Minibinder variants against a nuclear transport factor 2 family protein

A tryptophan on an exposed beta strand marked the site on our target, a nuclear transport factor 2 family protein from Flavobacteriaceae. Its ring offered a surface to lean on, and its backbone an edge to pair with. Every structure and binding outcome here was computed rather than measured.

The target sequence was: MDYVKKAQEFLDKAYSGDMDGAREMLHEDMVLKMGGNSALAGEHQGKDGFFGNFGKMMELSQGSYKLTKVHEWVNADKKALLIAEEYVEKNGKEYKFDRIVQYSFDGDLINYVRIYEGDPEIADAAFS

The starting minibinder, 63 residues long, was: GPERRRTIGDTSLDAVYRYAARVSSPGLSDRLRWNVFNALVPDPDEPDVPFDEFMAMLEERRQ

Here is the predicted structure of the unmutated complex.
């Protein structure tokens, strides 16, 4: 299976506002594990946990959070990795930091997402 | 910008270490390699490999 294509479809739906379509690509029992030490960190259960954490991330970044560069996508067995640069601007400061987003699949649905912070001190400040 | 894409068809420990050793991103080095390894090798319910253990194994495979 092309897991990178599936992960790209998920992101395209979420960023285009097709939230129902994005939710349909997640298992009901999926888990998000969020790295760093901000209020976003830790394990978040289910689709509501995932999108609730995304909403909080947008709130803490004052709506400025965005992915600015894709360094590489990796397709592996039942996994896709996104290696990316992300950006936040708030209170007159800019924050640029690298992340790895790992998507694990059970069949064609995402059952686990883990976000590894490449620059945890910057990410913690961006989401403080 | 243009997206790079890679397929890792061999998920043997050696193949993943070789990929992790060669991956680079501006401002990231050993932490990026370590994160790539932990994203690919342990199952989601397994703990991360400690950084020092990862680095020791990486040095054994750098040839």

In the starting model, a short binder strand paired with the target's Trp73 and Asn75. The binder's first helix reached target Glu72 and Val74, while its second lay across target Leu81, Ile83, Ile100 and Tyr116. This design served as the current lead until a variant outranked it.

Design 1. Leu28Tyr changed a binder loop residue that only grazed target Asp98. Predicted binding was essentially unchanged. The tyrosine rested against target His71 and Ile83, but the added contact brought no evident benefit, and leucine stayed.

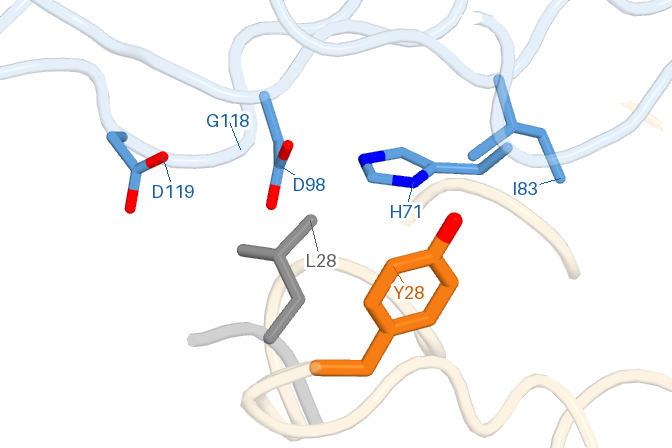
Leu28Tyr is shown with the old side chain in gray, the new one in orange, and target residues including His71, Ile83 and Asp98 in blue. In every panel, a dashed line is a polar contact in that particular model; only those that persist from model to model count as bonds in the text.

Design 2. Arg4Met + Ile8Glu altered a loop arginine that touched target Glu72 and paired with Trp73, and a strand isoleucine that touched target Val74 and paired with Asn75. The design ranked level with the current lead and was set aside. Methionine met target Val70 and Trp73, glutamate hydrogen-bonded to Asn75, and binder Arg5 took over the Trp73 pairing while losing its salt bridge to target Asp2. Gains and losses may have cancelled.

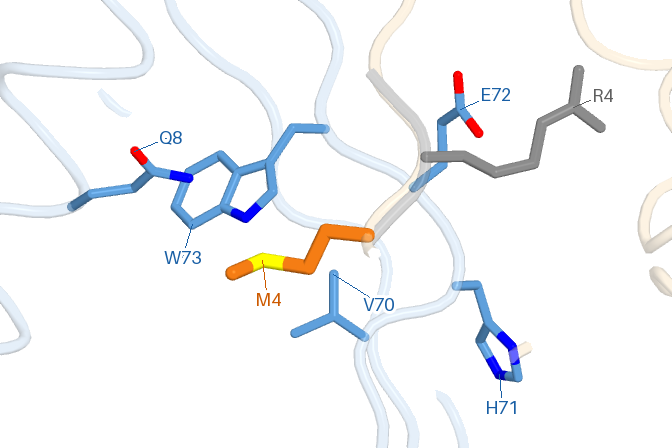
Arg4Met appears with target Val70, Glu72 and Trp73.

Design 3. Leu28Met replaced the loop leucine beside target Asp98. Neither a gain nor a loss was predicted, so the current lead stood. Methionine merely brushed target Ile83. Together with the tyrosine result, this suggested a position tolerant of different large, mostly nonpolar side chains.

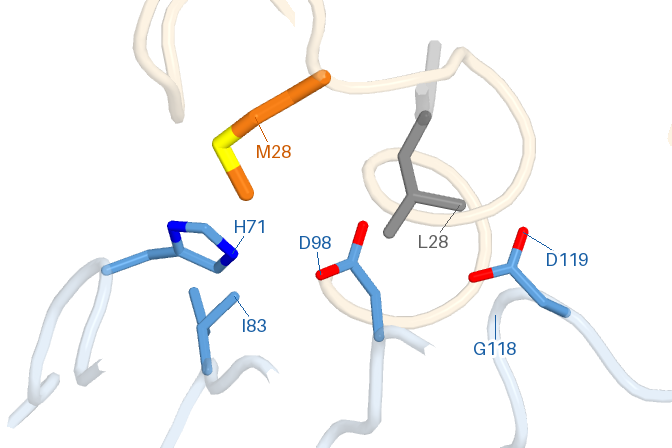
Leu28Met is drawn with target His71, Ile83 and Asp98.

Design 4. Thr7Lys changed a strand residue in light contact with target Asn75. The ranking hardly moved, and threonine was retained. Lysine touched Asn75 just as lightly. Binder Leu40 lost its backbone hydrogen bond to target Lys79, and binder Pro44 left target Tyr112, apparently at little cost.

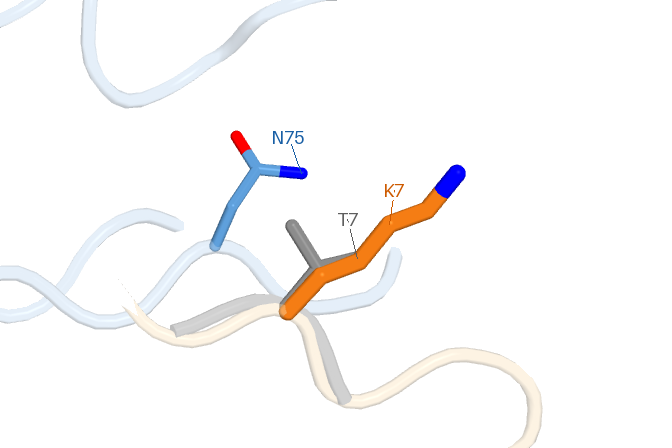
Thr7Lys is shown beside target Asn75.

Design 5. Leu40Tyr replaced a second-helix leucine that sat against target Leu81 and hydrogen-bonded through its backbone to Lys79. The mutation was predicted to weaken binding and was dropped. The binder could not be placed reliably, so crowding by the larger ring was only a possible explanation.

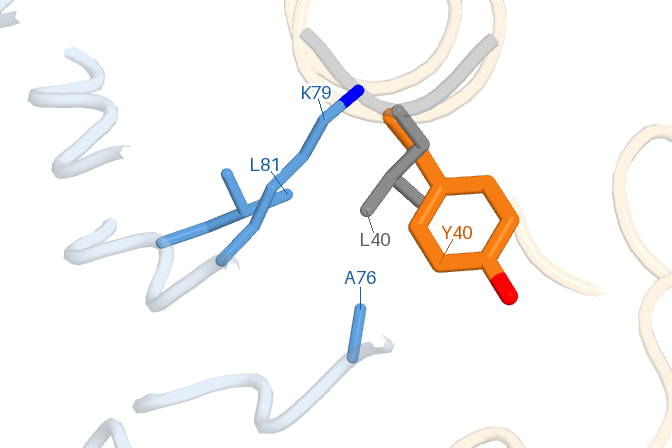
Leu40Tyr appears with target Ala76, Lys79 and Leu81.

Design 6. Leu40Lys exchanged the same leucine, next to target Leu81, for a flexible, charged residue. This ranked far worse, and leucine stayed. Again no dependable pose emerged. A positive charge probably suited neither the target's nonpolar Leu81 nor its Lys79, and both substitutions pointed toward a medium-sized aliphatic side chain here.

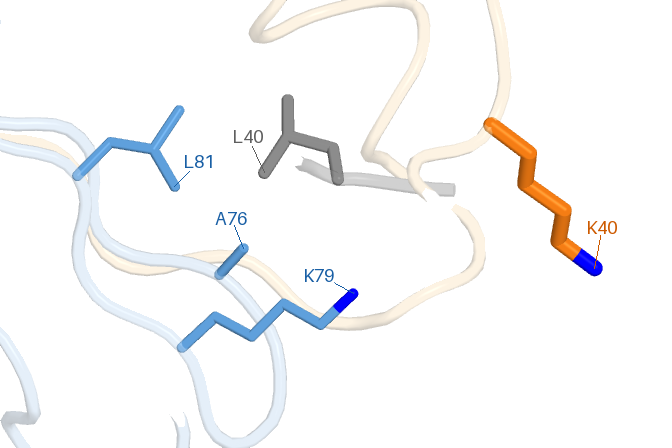
Leu40Lys, with the variant laid onto the earlier design's pose, is shown with target Ala76, Lys79 and Leu81.

Design 7. Leu32Met changed a second-helix residue nestled against target Ile83 and Ile100. The predicted gain was large, and this became the current lead. Methionine kept the Ile100 contact and reached target Asp98, Arg99 and Gly118, while binder Leu28 settled against Ile83. The longer, unbranched side chain likely followed this surface better than the forked leucine could.

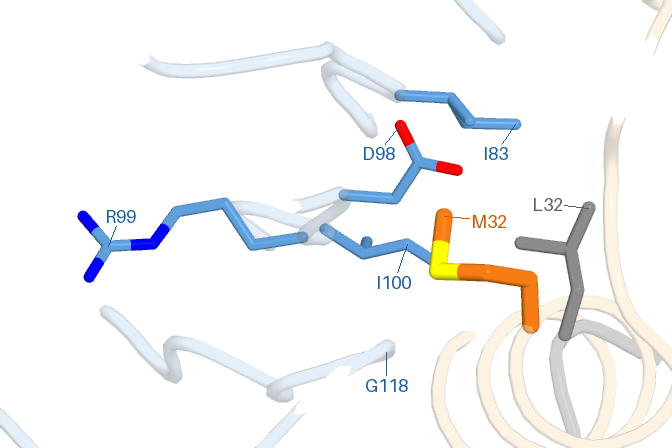
Leu32Met is drawn among target Ile83, Asp98, Arg99, Ile100 and Gly118.

Design 8. Met32Lys + Asn38Ile replaced that methionine, along with a second-helix asparagine whose backbone hydrogen-bonded to target Tyr116. The result was expected to be a much weaker binder and was discarded. Its position on the target was uncertain. Burying a charge near target Ile100 could have been costly, but neither mutation was tested alone.

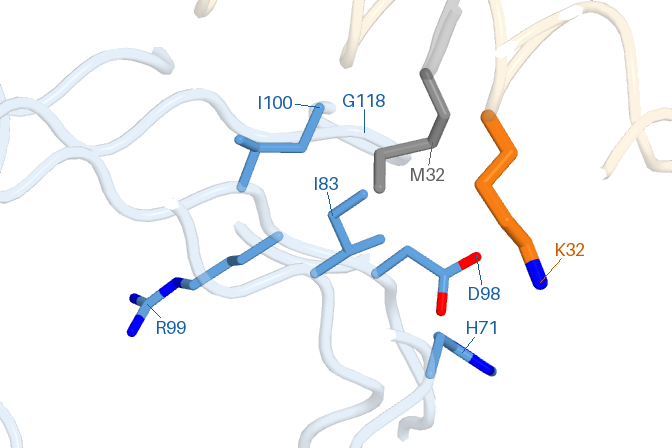
Met32Lys appears with target Ile83, Asp98, Arg99 and Ile100.

Design 9. Arg6Ser changed a strand residue whose backbone paired with target Trp73 and Asn75. It was predicted to strengthen binding, and it joined Met32 in the current lead. Serine preserved the pairing and added a hydrogen bond to target Glu72, although binder Glu3 lost its bond to target Gln8. A short hydroxyl side chain may have fitted this spot more readily than a long, mobile arginine.

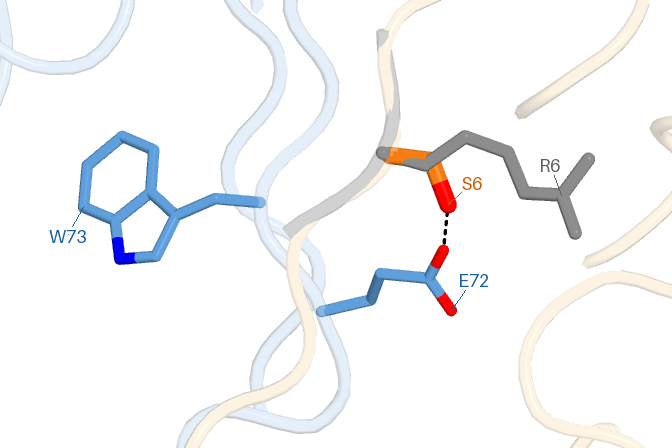
Arg6Ser is shown with target Glu72 and Trp73.

Design 10. Val23Lys + Asn35Phe changed a loop valine that skimmed target Glu72 and Ile83, and a second-helix asparagine that lay against target Ile100 and Tyr116 while hydrogen-bonding to the backbone of Glu117. The pair ranked worse and was not kept. Lysine found no lasting contact, and phenylalanine touched Tyr116 and Glu117 but gave up Ile100 and the hydrogen bond. Either mutation could have been responsible.

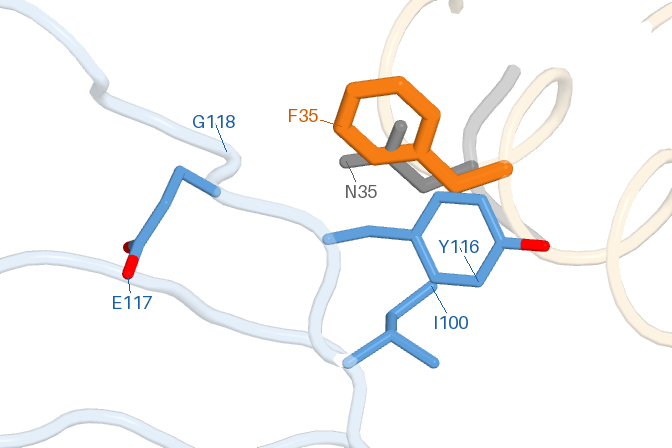
Asn35Phe is drawn with target Ile100, Tyr116 and Glu117.

Design 11. Tyr19Phe altered a first-helix residue that hydrogen-bonded to target Glu72 and leaned on Val74. This design was predicted to bind more tightly and took over as the current lead. The ring stayed on Val74 without the hydrogen bond, and binder Ile8 gained contact with target Ala76. Perhaps the hydroxyl had not repaid the cost of leaving water, since Glu72 had other partners.

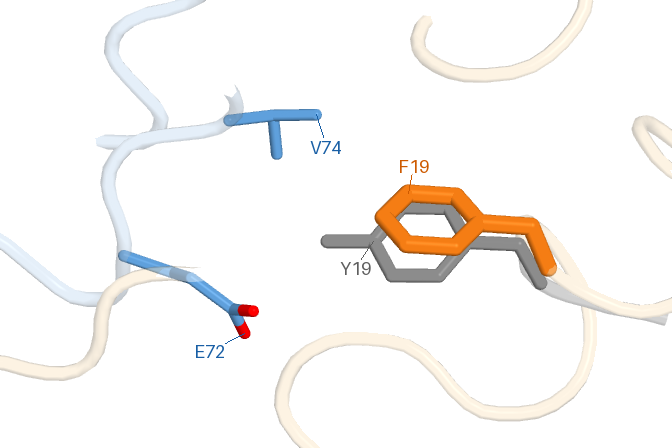
Tyr19Phe appears beside target Glu72 and Val74.

Design 12. Leu13Pro + Asp43Gly changed a first-helix residue and a loop residue, neither in consistent contact with the target. The design ranked better, and both mutations entered the current lead. The new residues also made no persistent contact, and binder Val41 lost a backbone hydrogen bond to target Lys79. The contacts did not explain the result, though either mutation might have influenced the binder's own shape.

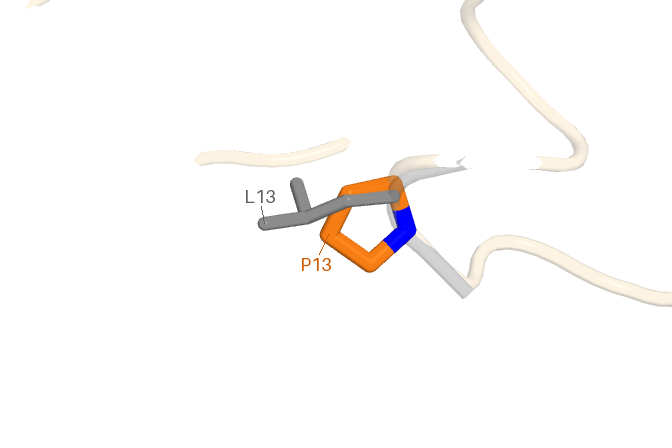
Leu13Pro is shown with no target residue close enough to be drawn.

Design 13. Ser24Lys replaced a loop serine that hydrogen-bonded to target Glu72 through both backbone and side chain. A large predicted loss followed, so serine stayed. Lysine scarcely reached Glu72, although binder Ser25 picked up target His71. An opposite charge apparently could not substitute for the close geometry of a small hydroxyl.

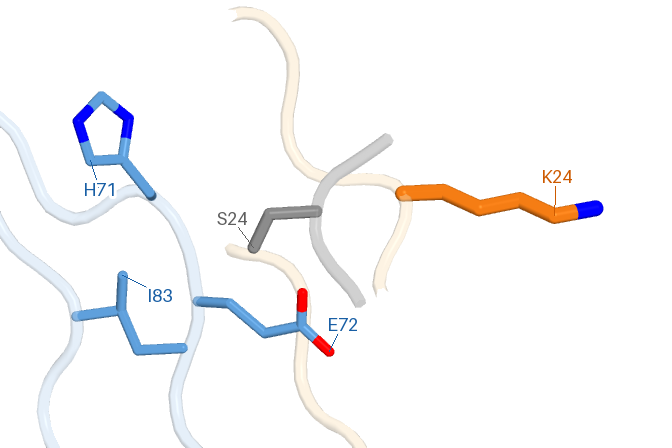
Ser24Lys is drawn with target His71, Glu72 and Ile83.

Design 14. Val23Gln changed the neighboring loop valine, which lightly touched target Glu72, Val74 and Ile83. The variant was predicted to bind more weakly and was left behind. Glutamine hydrogen-bonded to Glu72, but binder Ser24 lost its own bonds to that residue. The exchange seemed unfavorable, even with a new backbone hydrogen bond from binder Ala39 to target Gln102.

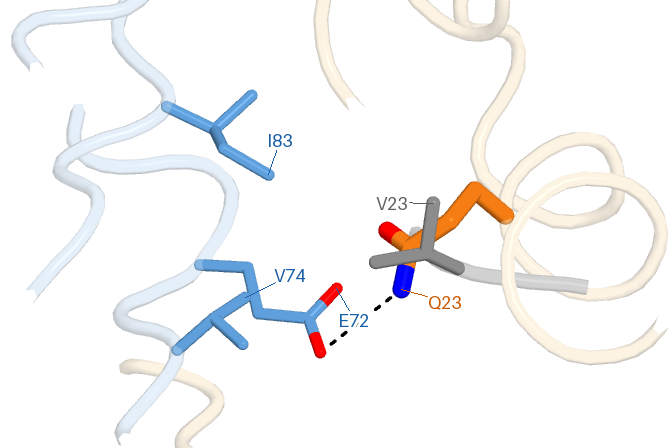
Val23Gln appears with target Glu72, Val74 and Ile83.

Design 15. Asn35Met replaced the helical asparagine that contacted target Ile100 and Tyr116 and bonded to the Glu117 backbone. It ranked worse, leaving the current lead in place. Methionine touched all of these plus target Gly118, whose backbone gained a hydrogen bond from binder Arg31. However, the bond to Glu117 disappeared, and binder Leu28 slipped off target Ile83. As with phenylalanine, nonpolar bulk seemed a poor substitute for the amide.

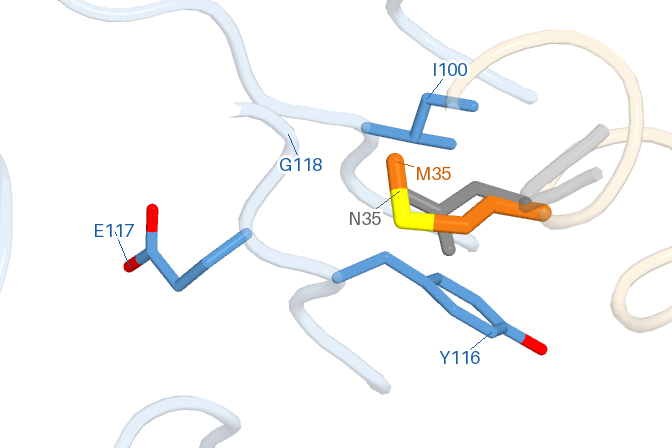
Asn35Met is shown with target Ile100, Tyr116, Glu117 and Gly118.

Design 16. Arg5Phe + Ile8Gln changed the binder's strand, where arginine formed a salt bridge with target Asp2 and touched target Val4, and isoleucine paired with target Asn75 and touched Ala76. Binding was predicted to weaken sharply, and neither mutation was kept. Phenylalanine now paired with target Trp73 and Asn75, binder Thr7 paired with Asn75, and glutamine had no stable contact. Binder Glu3 and Arg4 lost their hold on Trp73. The strand appeared to have shifted register, which could not be assigned to either mutation alone.

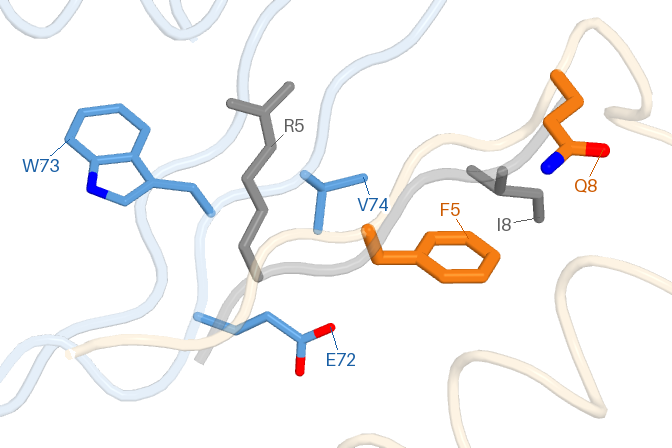
Arg5Phe + Ile8Gln, with the old binder laid onto the new pose, is shown with target Glu72, Trp73 and Val74.

The best overall was design 12, which carried Arg6Ser + Leu13Pro + Tyr19Phe + Leu32Met + Asp43Gly. It ranked far better than the start, and its interface was predicted with confidence.

Its sequence was: GPERRSTIGDTSPDAVYRFAARVSSPGLSDRMRWNVFNALVPGPDEPDVPFDEFMAMLEERRQ

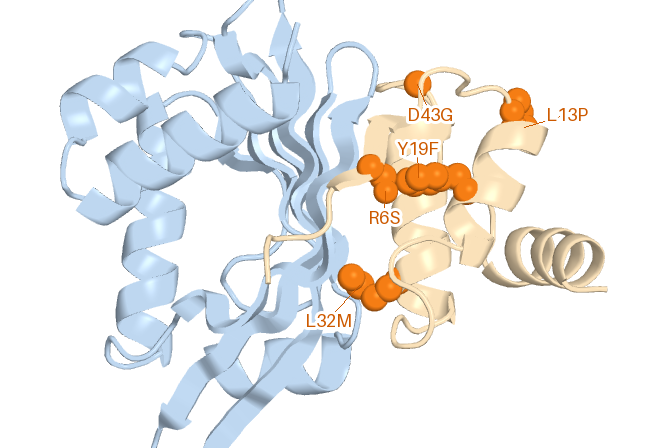
The final complex is shown with the target in pale blue, the binder in pale orange, and side chains that differ from the start as orange spheres.

So what did this target want from a binder? The predictions favored a strand paired in register with target Trp73 and Asn75, with binder Arg5 reaching target Asp2 and binder Ile8 against target Ala76. Around target Glu72 they favored small hydroxyl side chains, the binder's Ser6 and Ser24, with valine retained at binder position 23 and the plain ring of binder Phe19 on target Val74.

Along the binder's second helix, they favored a flexible, nonpolar Met32 near target Ile100 and Gly118, the amide of Asn35 bonded to the target's Glu117 backbone, and an aliphatic Leu40 on target Leu81. Away from the interface, binder Pro13 and Gly43 were supported only as a pair.

The predictions argued against charge or aromatic bulk at binder position 40, nonpolar replacements at 35, and probably charge at 32. They also disfavored changes that displaced the strand from its pairing or separated binder Ser24 from target Glu72, even when new contacts formed in exchange.